Minibinder design against a Streptomyces UDP binding domain

The binder covers a largely hydrophobic surface formed by one helix of the target, the strands beside it and the surrounding loops, with several charged side chains among the nonpolar ones. The target is a UDP binding domain-containing protein from an unclassified Streptomyces, and the binder is a helical design of 90 residues. None of these binders has been made or assayed; all structures and outcomes are computed.

Target sequence: MVDLAREQVGGNLGGQRITIWGAAFKPDTDDIRDSPALVVAQRLHELGASVTVTDPQALDNARKLHPELDYVDDPIAAVQDADLLLHLTEWPQFSHVDPHRLAARTAIPRVVDGRGTLDPVTWREAGWTFCVLGRP

Starting binder: HGEEEEEEEEEERFSRRFRLMILLIMVLFELAELERRRREVREEGEGEEEEREIEEEMEEIARWAIEEFDENGYERALRAILEEYREFRQ

A model of the two together, with the target as the first chain:
């Protein structure tokens, strides 16, 4: 039953390229303890997705804890050929990235903002399918 | 011709699968956030009321996720994930 439930939900995420912006549990630290971003990254990888993580400060710590994930320093390079971008740690550096330039690097310009700090109007005008996580 | 119709059907099926993936990500992220906050409550010495509020928030997230999907297959899968995740929270 557990294995069947995993098949029903995770199904097959193989072939999905997912980029995660964030690894630290909050901005301005390299601390990854209890990081929601890395929990999501690990679980998506377990379901078969190709997961790339970027973060301004925490990549060395994240790589030590989760060596099975891919890590890229430059947030723009990190979305190369991505099918989905997840914004999960609200670093100001991510808010300053030009979404037009970013969209040109992705395979499919889809973004989920888990922190609510990206500007939906600007991103949608740049061609992104934009979703904000959280309660209504 | 028929190729256009096949492409539209594939795109629709891919879009539904993608939306399920987004819902799964939302559940995973919110549960991880609640676990982090529960740990913070314990470290700060905050009491039973804060922990109960966290559990109520988890129930709201689960109800919201189920209401977003009215398909039986996806609802069952979501309930299984929530149950499995609940078993490992101690």
């Amino acid at each position: 039953m557990v294995d069947l439930a995993r098949e029903q939900v995770g199904g097959n995420l193989g072939g999905q390229r997912i980029t995660i912006w964030g690894a630290a549990f909050k901005p301005d630290t390299d601390d990854i303890r209890d990081s929601p971003a890395l929990v999501v990254a690990q679980r998506l990888h377990e379901l078969g997705a190709s997961v790339t993580v970027t973060d301004p400060q925490a990549l060395d710590n994240a790589r030590k804890l989760h060596p099975e994930l891919d890590y890229v320093d430059d947030p723009i390079a990190a979305v190369q050929d991505a099918d989905l971008l997840l914004h999960l740690t609200e670093w100001p550096q991510f808010s300053h990235v030009d979404p037009h330039r970013l969209a040109a690097r992705t395979a499919i310009p889809r973004v989920v903002d888990g922190r609510g700090t990206l500007d939906p109007v600007t991103w949608r005008e740049a061609g992104w399918t934009f979703c904000v996580l959280g309660r209504p | 011709h028929g190729e256009e119709e096949e492409e539209e059907e594939e795109e629709e099926r891919f879009s539904r699968r993608f939306r399920l993936m987004i819902l799964l990500i939302m559940v995973l992220f919110e549960l991880a956030e609640l676990e982090r906050r529960r740990r913070e409550v314990r470290e700060e010495g905050e009491g039973e009321e804060e922990e109960r509020e966290i559990e109520e928030e988890m129930e709201e997230i689960a109800r919201w996720a189920i209401e977003e999907f009215d398909e039986n297959g996806y609802e069952r899968a979501l309930r299984a994930i929530l149950e499995e995740y609940r078993e490992f929270r101690q």

Binder helix 1 supplies most of the starting interface. Each variant is built on and compared with the template, meaning the best design so far. Changes always refer to binder residues.

1. F14->R + L24->F is predicted to be highly advantageous and becomes the template. In helix 1, L24 only grazes target V9 and L47, whereas the larger phenylalanine rests against target L44 and L47. Position 14 gives up its packing on target I108 and R110. The binder also shifts, bringing its M21 against target Q16 and moving its F18 and A77 off target L84 and Q8, respectively. Neither change can be credited alone.

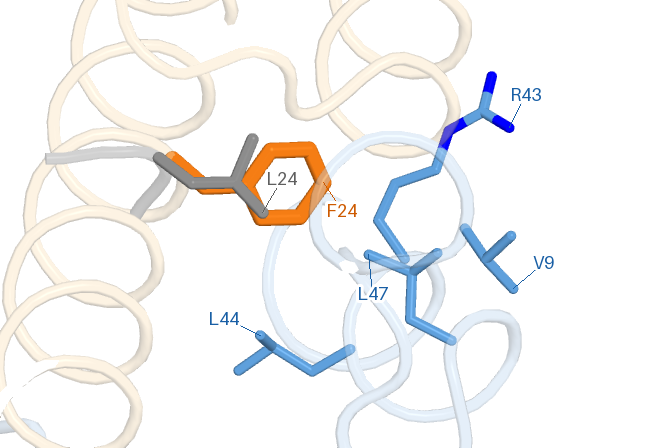
L24->F near target V9, R43, L44 and L47, with the old side chain gray, the new one orange and target residues blue. Throughout, dashed lines are the polar contacts of just the one model drawn; the discussion ignores those that don't recur across predictions.

2. A32->I + R36->N is severely damaging in the prediction. In the template, binder A32 sits against target P36 and V39, and binder R36 lies along target F25, D34 and P36. The variant cannot be placed reliably, so crowding by isoleucine and lost reach with asparagine are only possible explanations.

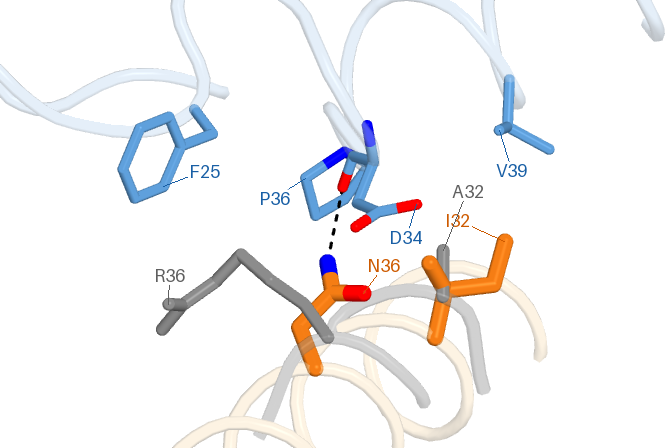
A32->I + R36->N with target F25, D34, P36 and V39.

3. F29->W is predicted to be damaging. Both rings, in the middle of helix 1, touch target P36, V40, L88, G114, R115 and L133. The contacts do not explain the loss, though the bulkier indole may fit this pocket less well.

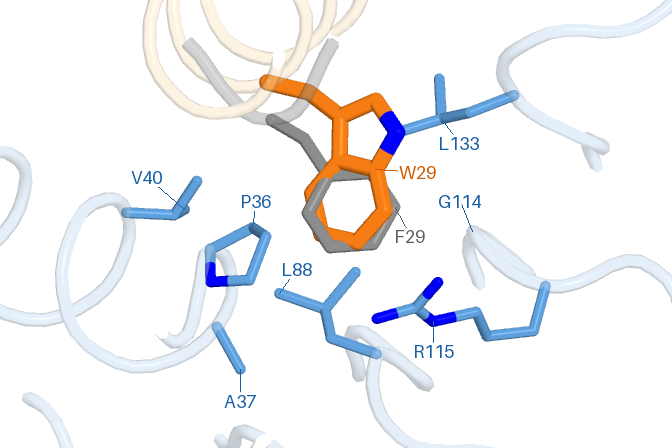
F29->W among target P36, V40, L88, G114, R115 and L133.

4. F18->N + R86->E is modelled as tolerated, with no gain, and the template stays. Binder F18 leans on target R110, which asparagine hardly reaches, while position 86 in helix 3 has no lasting contact in either form. The binder shifts, and its L28 gains target V39 as its I22 loses target L84.

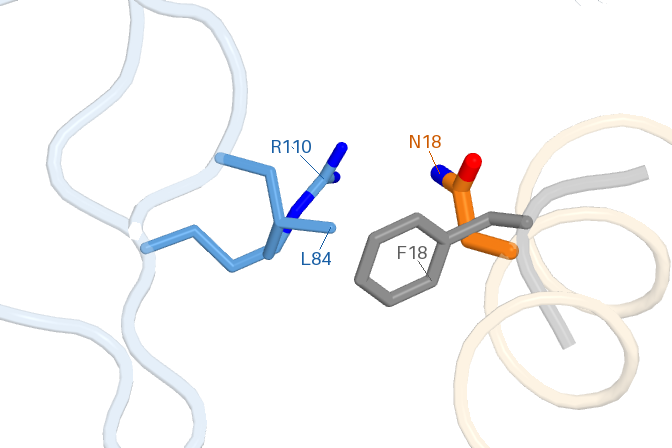
F18->N beside target L84 and R110.

5. For R17->Y, the predicted effect is strongly damaging. This helix 1 arginine donates a hydrogen bond to the backbone of target N12. Tyrosine instead lies against target V9, and the binder moves. A flexible, polar side chain may suit this target loop better than a rigid ring.

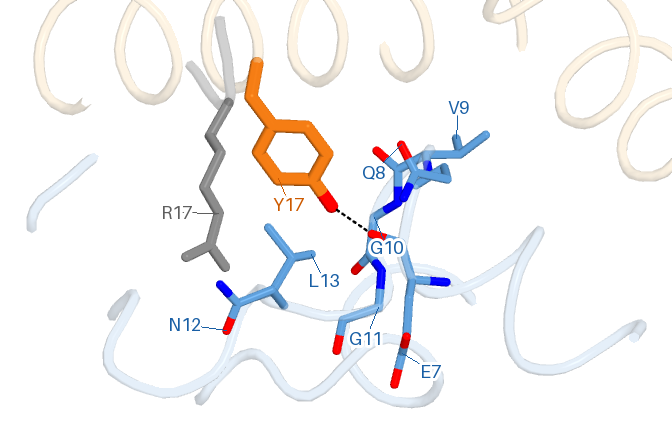
R17->Y alongside target residues E7 through L13.

6. R36->H + E57->Q is expected to be damaging. Histidine keeps the contact with target F25 and hydrogen-bonds to the backbone of target D34, but lacks arginine's packing against target D34 and P36. Position 57 in helix 2 has no stable contact either way, so the shorter side chain at 36 is the likelier cause, although it is not isolated.

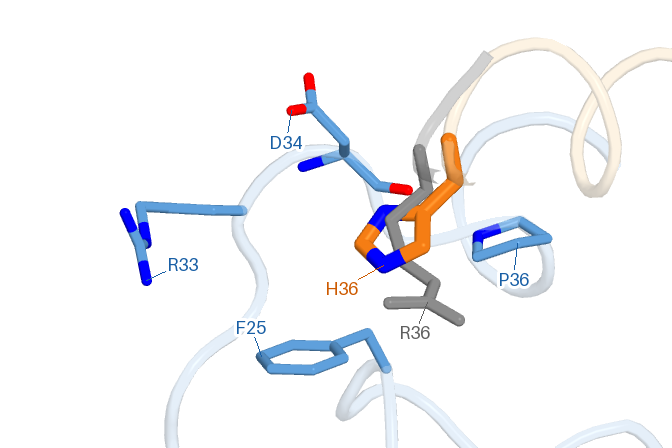
R36->H with target F25, R33, D34 and P36.

7. E84->T is predicted to be advantageous and is carried forward. In helix 3, a salt bridge to target R43 becomes a hydrogen bond, and binder F88 gains contact with target V39. The compact threonine may let the helix settle closer while still giving the arginine a polar partner.

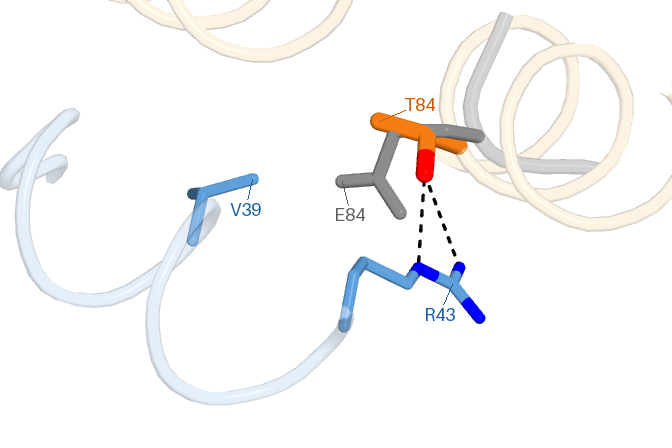
E84->T beside target V39 and R43.

8. A32->R + A80->V comes out as severely damaging in the model. Binder A32 nestles against target P36 and V39, while A80 in helix 3 only brushes target R43. No dependable placement emerges for the variant. Arginine plausibly overfills the space at 32, but the two changes cannot be separated.

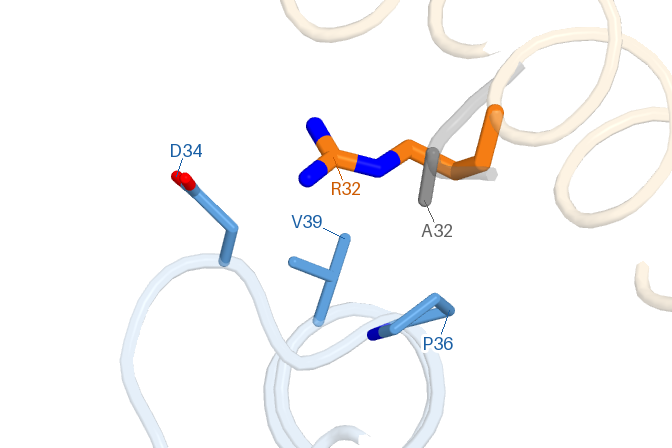
A32->R near target D34, P36 and V39.

9. A80->I is computed to be advantageous and joins the template. Where alanine scarcely reaches target R43, isoleucine packs against target R43, E46 and L47, and binder F24 also gains contact with that arginine. The larger side chain probably fills a gap against the target helix, using the leucine and the nonpolar stems of the charged residues.

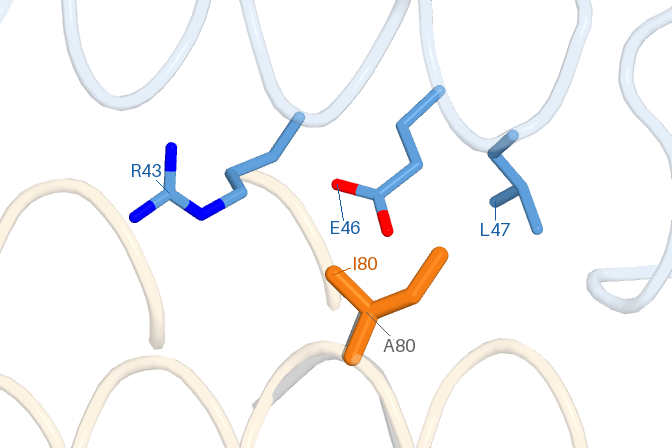
A80->I with target R43, E46 and L47.

10. E50->R is predicted to be neutral and is not kept. Neither side chain at this helix 2 position holds a contact with the target, which may be why reversing the charge matters little. Binder R76 loses its packing against target G11 without evident cost.

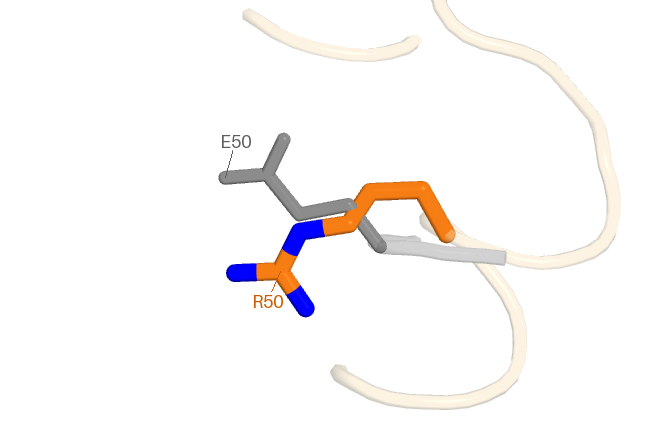
E50->R, with no target residue close enough to draw.

11. F88->M is tolerated in the prediction, leaving the template as it is. Methionine drops the contact that this helix 3 ring makes with target V39. New contacts may compensate, as binder R17 and M21 reach target Q16 and binder A77 reaches target L47.

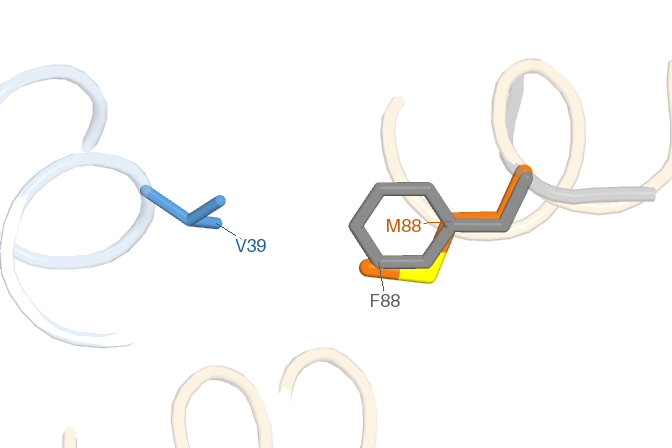
F88->M near target V39.

12. F29->L + A32->L is predicted to be highly damaging. It removes the ring from the pocket around target V40, L88 and L133 and adds bulk against target P36 and V39. Either could spoil the fit, and the modelled complex is too uncertain to tell which. Like the other variants that enlarge binder A32, it includes a second change.

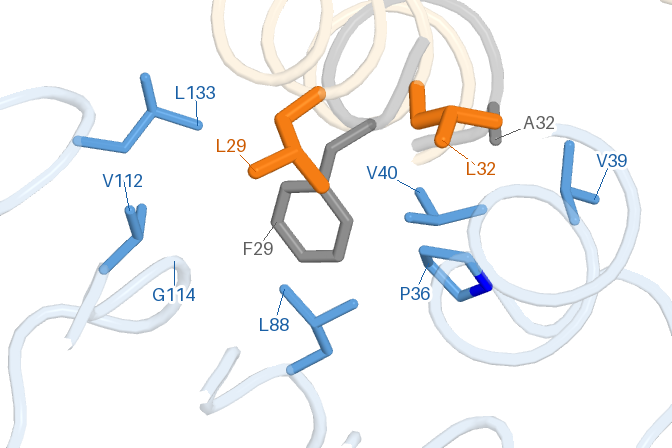
F29->L + A32->L among target P36, V39, V40, L88 and L133.

13. F24->L, a return to the starting residue, is modelled as tolerated but is not adopted. Packing against target R43, L44 and L47 dwindles to a light touch on the two leucines. The ring therefore seems dispensable in this template, which cautions against attributing the gain in variant 1 to it alone.

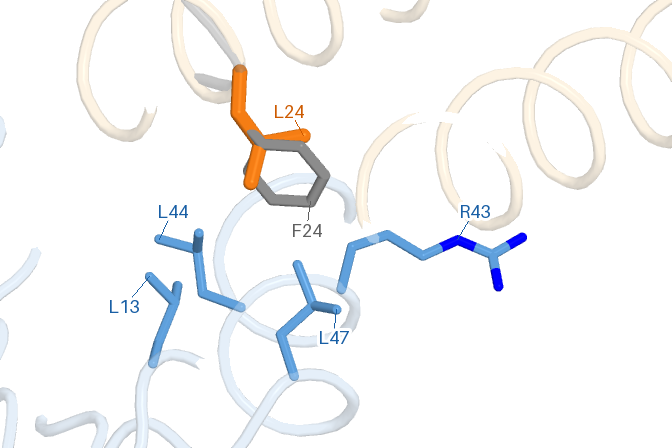
F24->L with target L13, R43, L44 and L47.

14. With T84->W, the computed outcome is strongly damaging. The hydrogen bond to target R43 disappears, and tryptophan finds no stable contact. Binder M21, F24 and F29 lose target L84, R43 and L133, respectively, although binder I22 gains target V112. The large ring on helix 3 apparently disturbs the seating of helix 1 too.

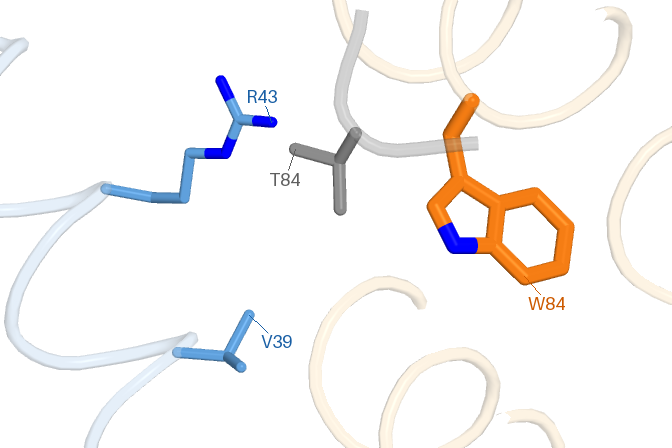
T84->W beside target V39 and R43.

15. E30->D is expected to be neutral, and the template stands. This helix 1 glutamate only skims target R135, so little seems to be lost when aspartate falls short of it. Binder R76 again ceases to pack against target G11.

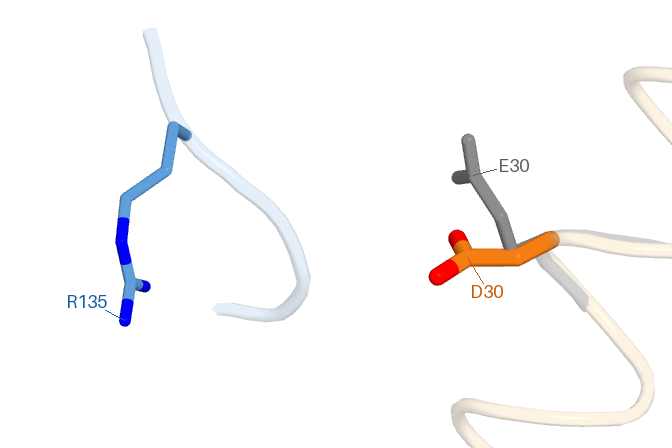
E30->D near target R135.

16. R16->Q is predicted to be tolerated, without benefit, and is not retained. Although it lies in helix 1, position 16 engages the target in neither form. Elsewhere, binder A77 gains target L47 and binder R76 loses its packing with target G11.

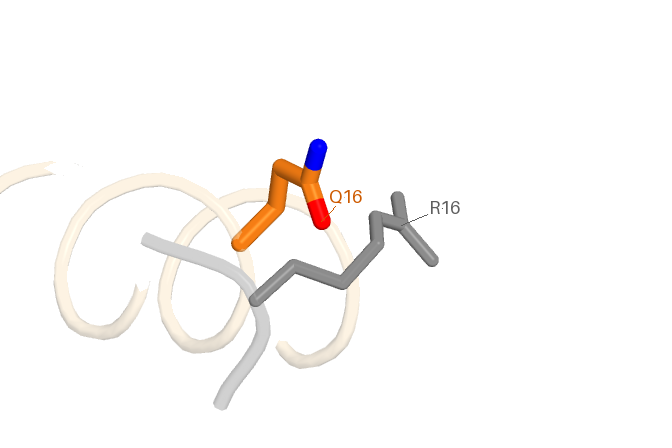
R16->Q, with no target residue near enough to show.

17. E33->D is damaging according to the model. Both acids at this helix 1 position touch target P36 and form a salt bridge with target R115, but binder F24 and R76 lose their packing with target R43 and G11, respectively. Holding the bridge with a shorter side chain may pull the binder away from its best fit.

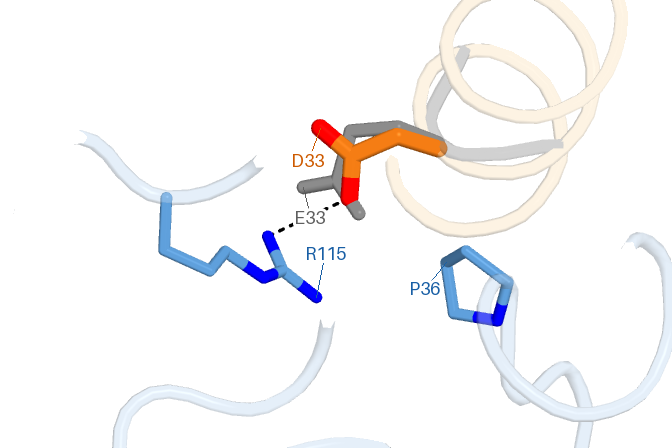
E33->D with target P36 and R115.

18. I25->L is predicted to be damaging. In helix 1, isoleucine contacts target V40, L44 and L86, and leucine keeps only the last two. Binder F24 also loses target R43, and binder M26 loses target L133. As the two side chains are equal in size, the position of the branch probably matters.

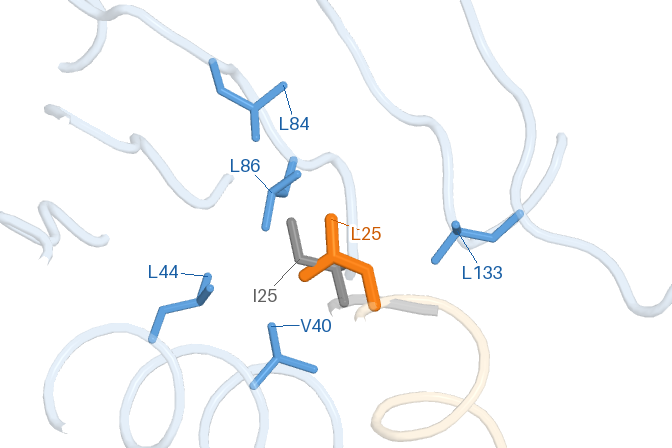
I25->L among target V40, L44, L84, L86 and L133.

19. M21->F has a damaging predicted effect. The ring keeps this helix 1 position's contacts with target L13 and L84 and adds target L44, while binder T84 gains packing against target R43. However, binder I25, F24 and R76 lose packing with target L44, R43 and G11, respectively. The rigid ring may displace neighbours that flexible methionine accommodates.

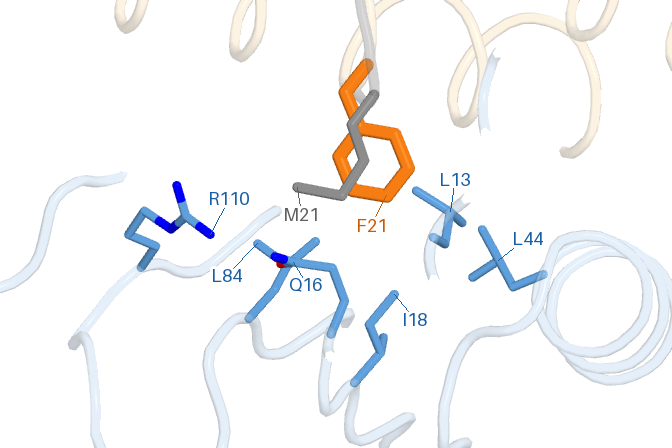
M21->F with target L13, Q16, I18, L44, L84 and R110.

The best design is variant 9, which carries F14->R + L24->F + A80->I + E84->T. Together these changes are predicted to be highly advantageous over the start, and the interface is modelled with confidence.

Final binder: HGEEEEEEEEEERRSRRFRLMILFIMVLFELAELERRRREVREEGEGEEEEREIEEEMEEIARWAIEEFDENGYERALRIILETYREFRQ

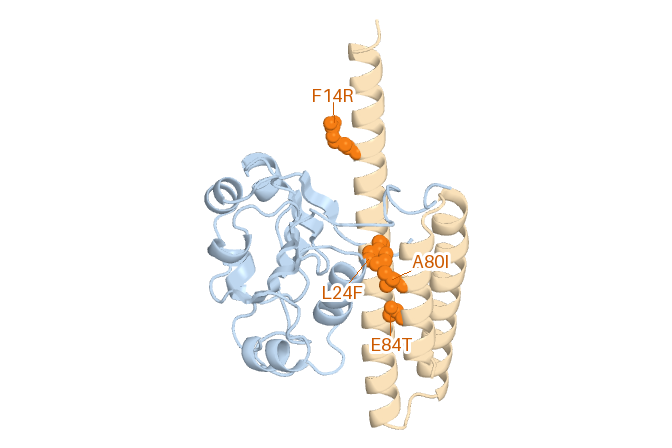
The whole final complex, with the target pale blue, the binder pale orange and side chains that differ from the start as orange spheres.

For this target, the predictions favor a closely fitted hydrophobic face on binder helix 1. It has flexible methionine at 21 against target L13 and L84, beta-branched isoleucine at 25 against target V40, L44 and L86, phenylalanine at 29 in the pocket by target L88 and L133, and probably a small residue at 32. Long polar side chains are favored around it: arginine at 17 by the loop containing target V9 and N12, glutamate at 33 for target R115, and probably arginine at 36 along target F25 and D34. On binder helix 3, they favor isoleucine at 80 and compact, hydrogen-bonding threonine at 84, both meeting target R43.

Binder positions 16, 18, 24, 30, 50, 86 and 88 are predicted to tolerate the replacements tried. The predictions argue against aromatic rings at binder 17 and 21, tryptophan at 29 or 84, leucine at 25 and a shorter acid at 33, and, from paired changes only, against more bulk at 32 or less reach at 36.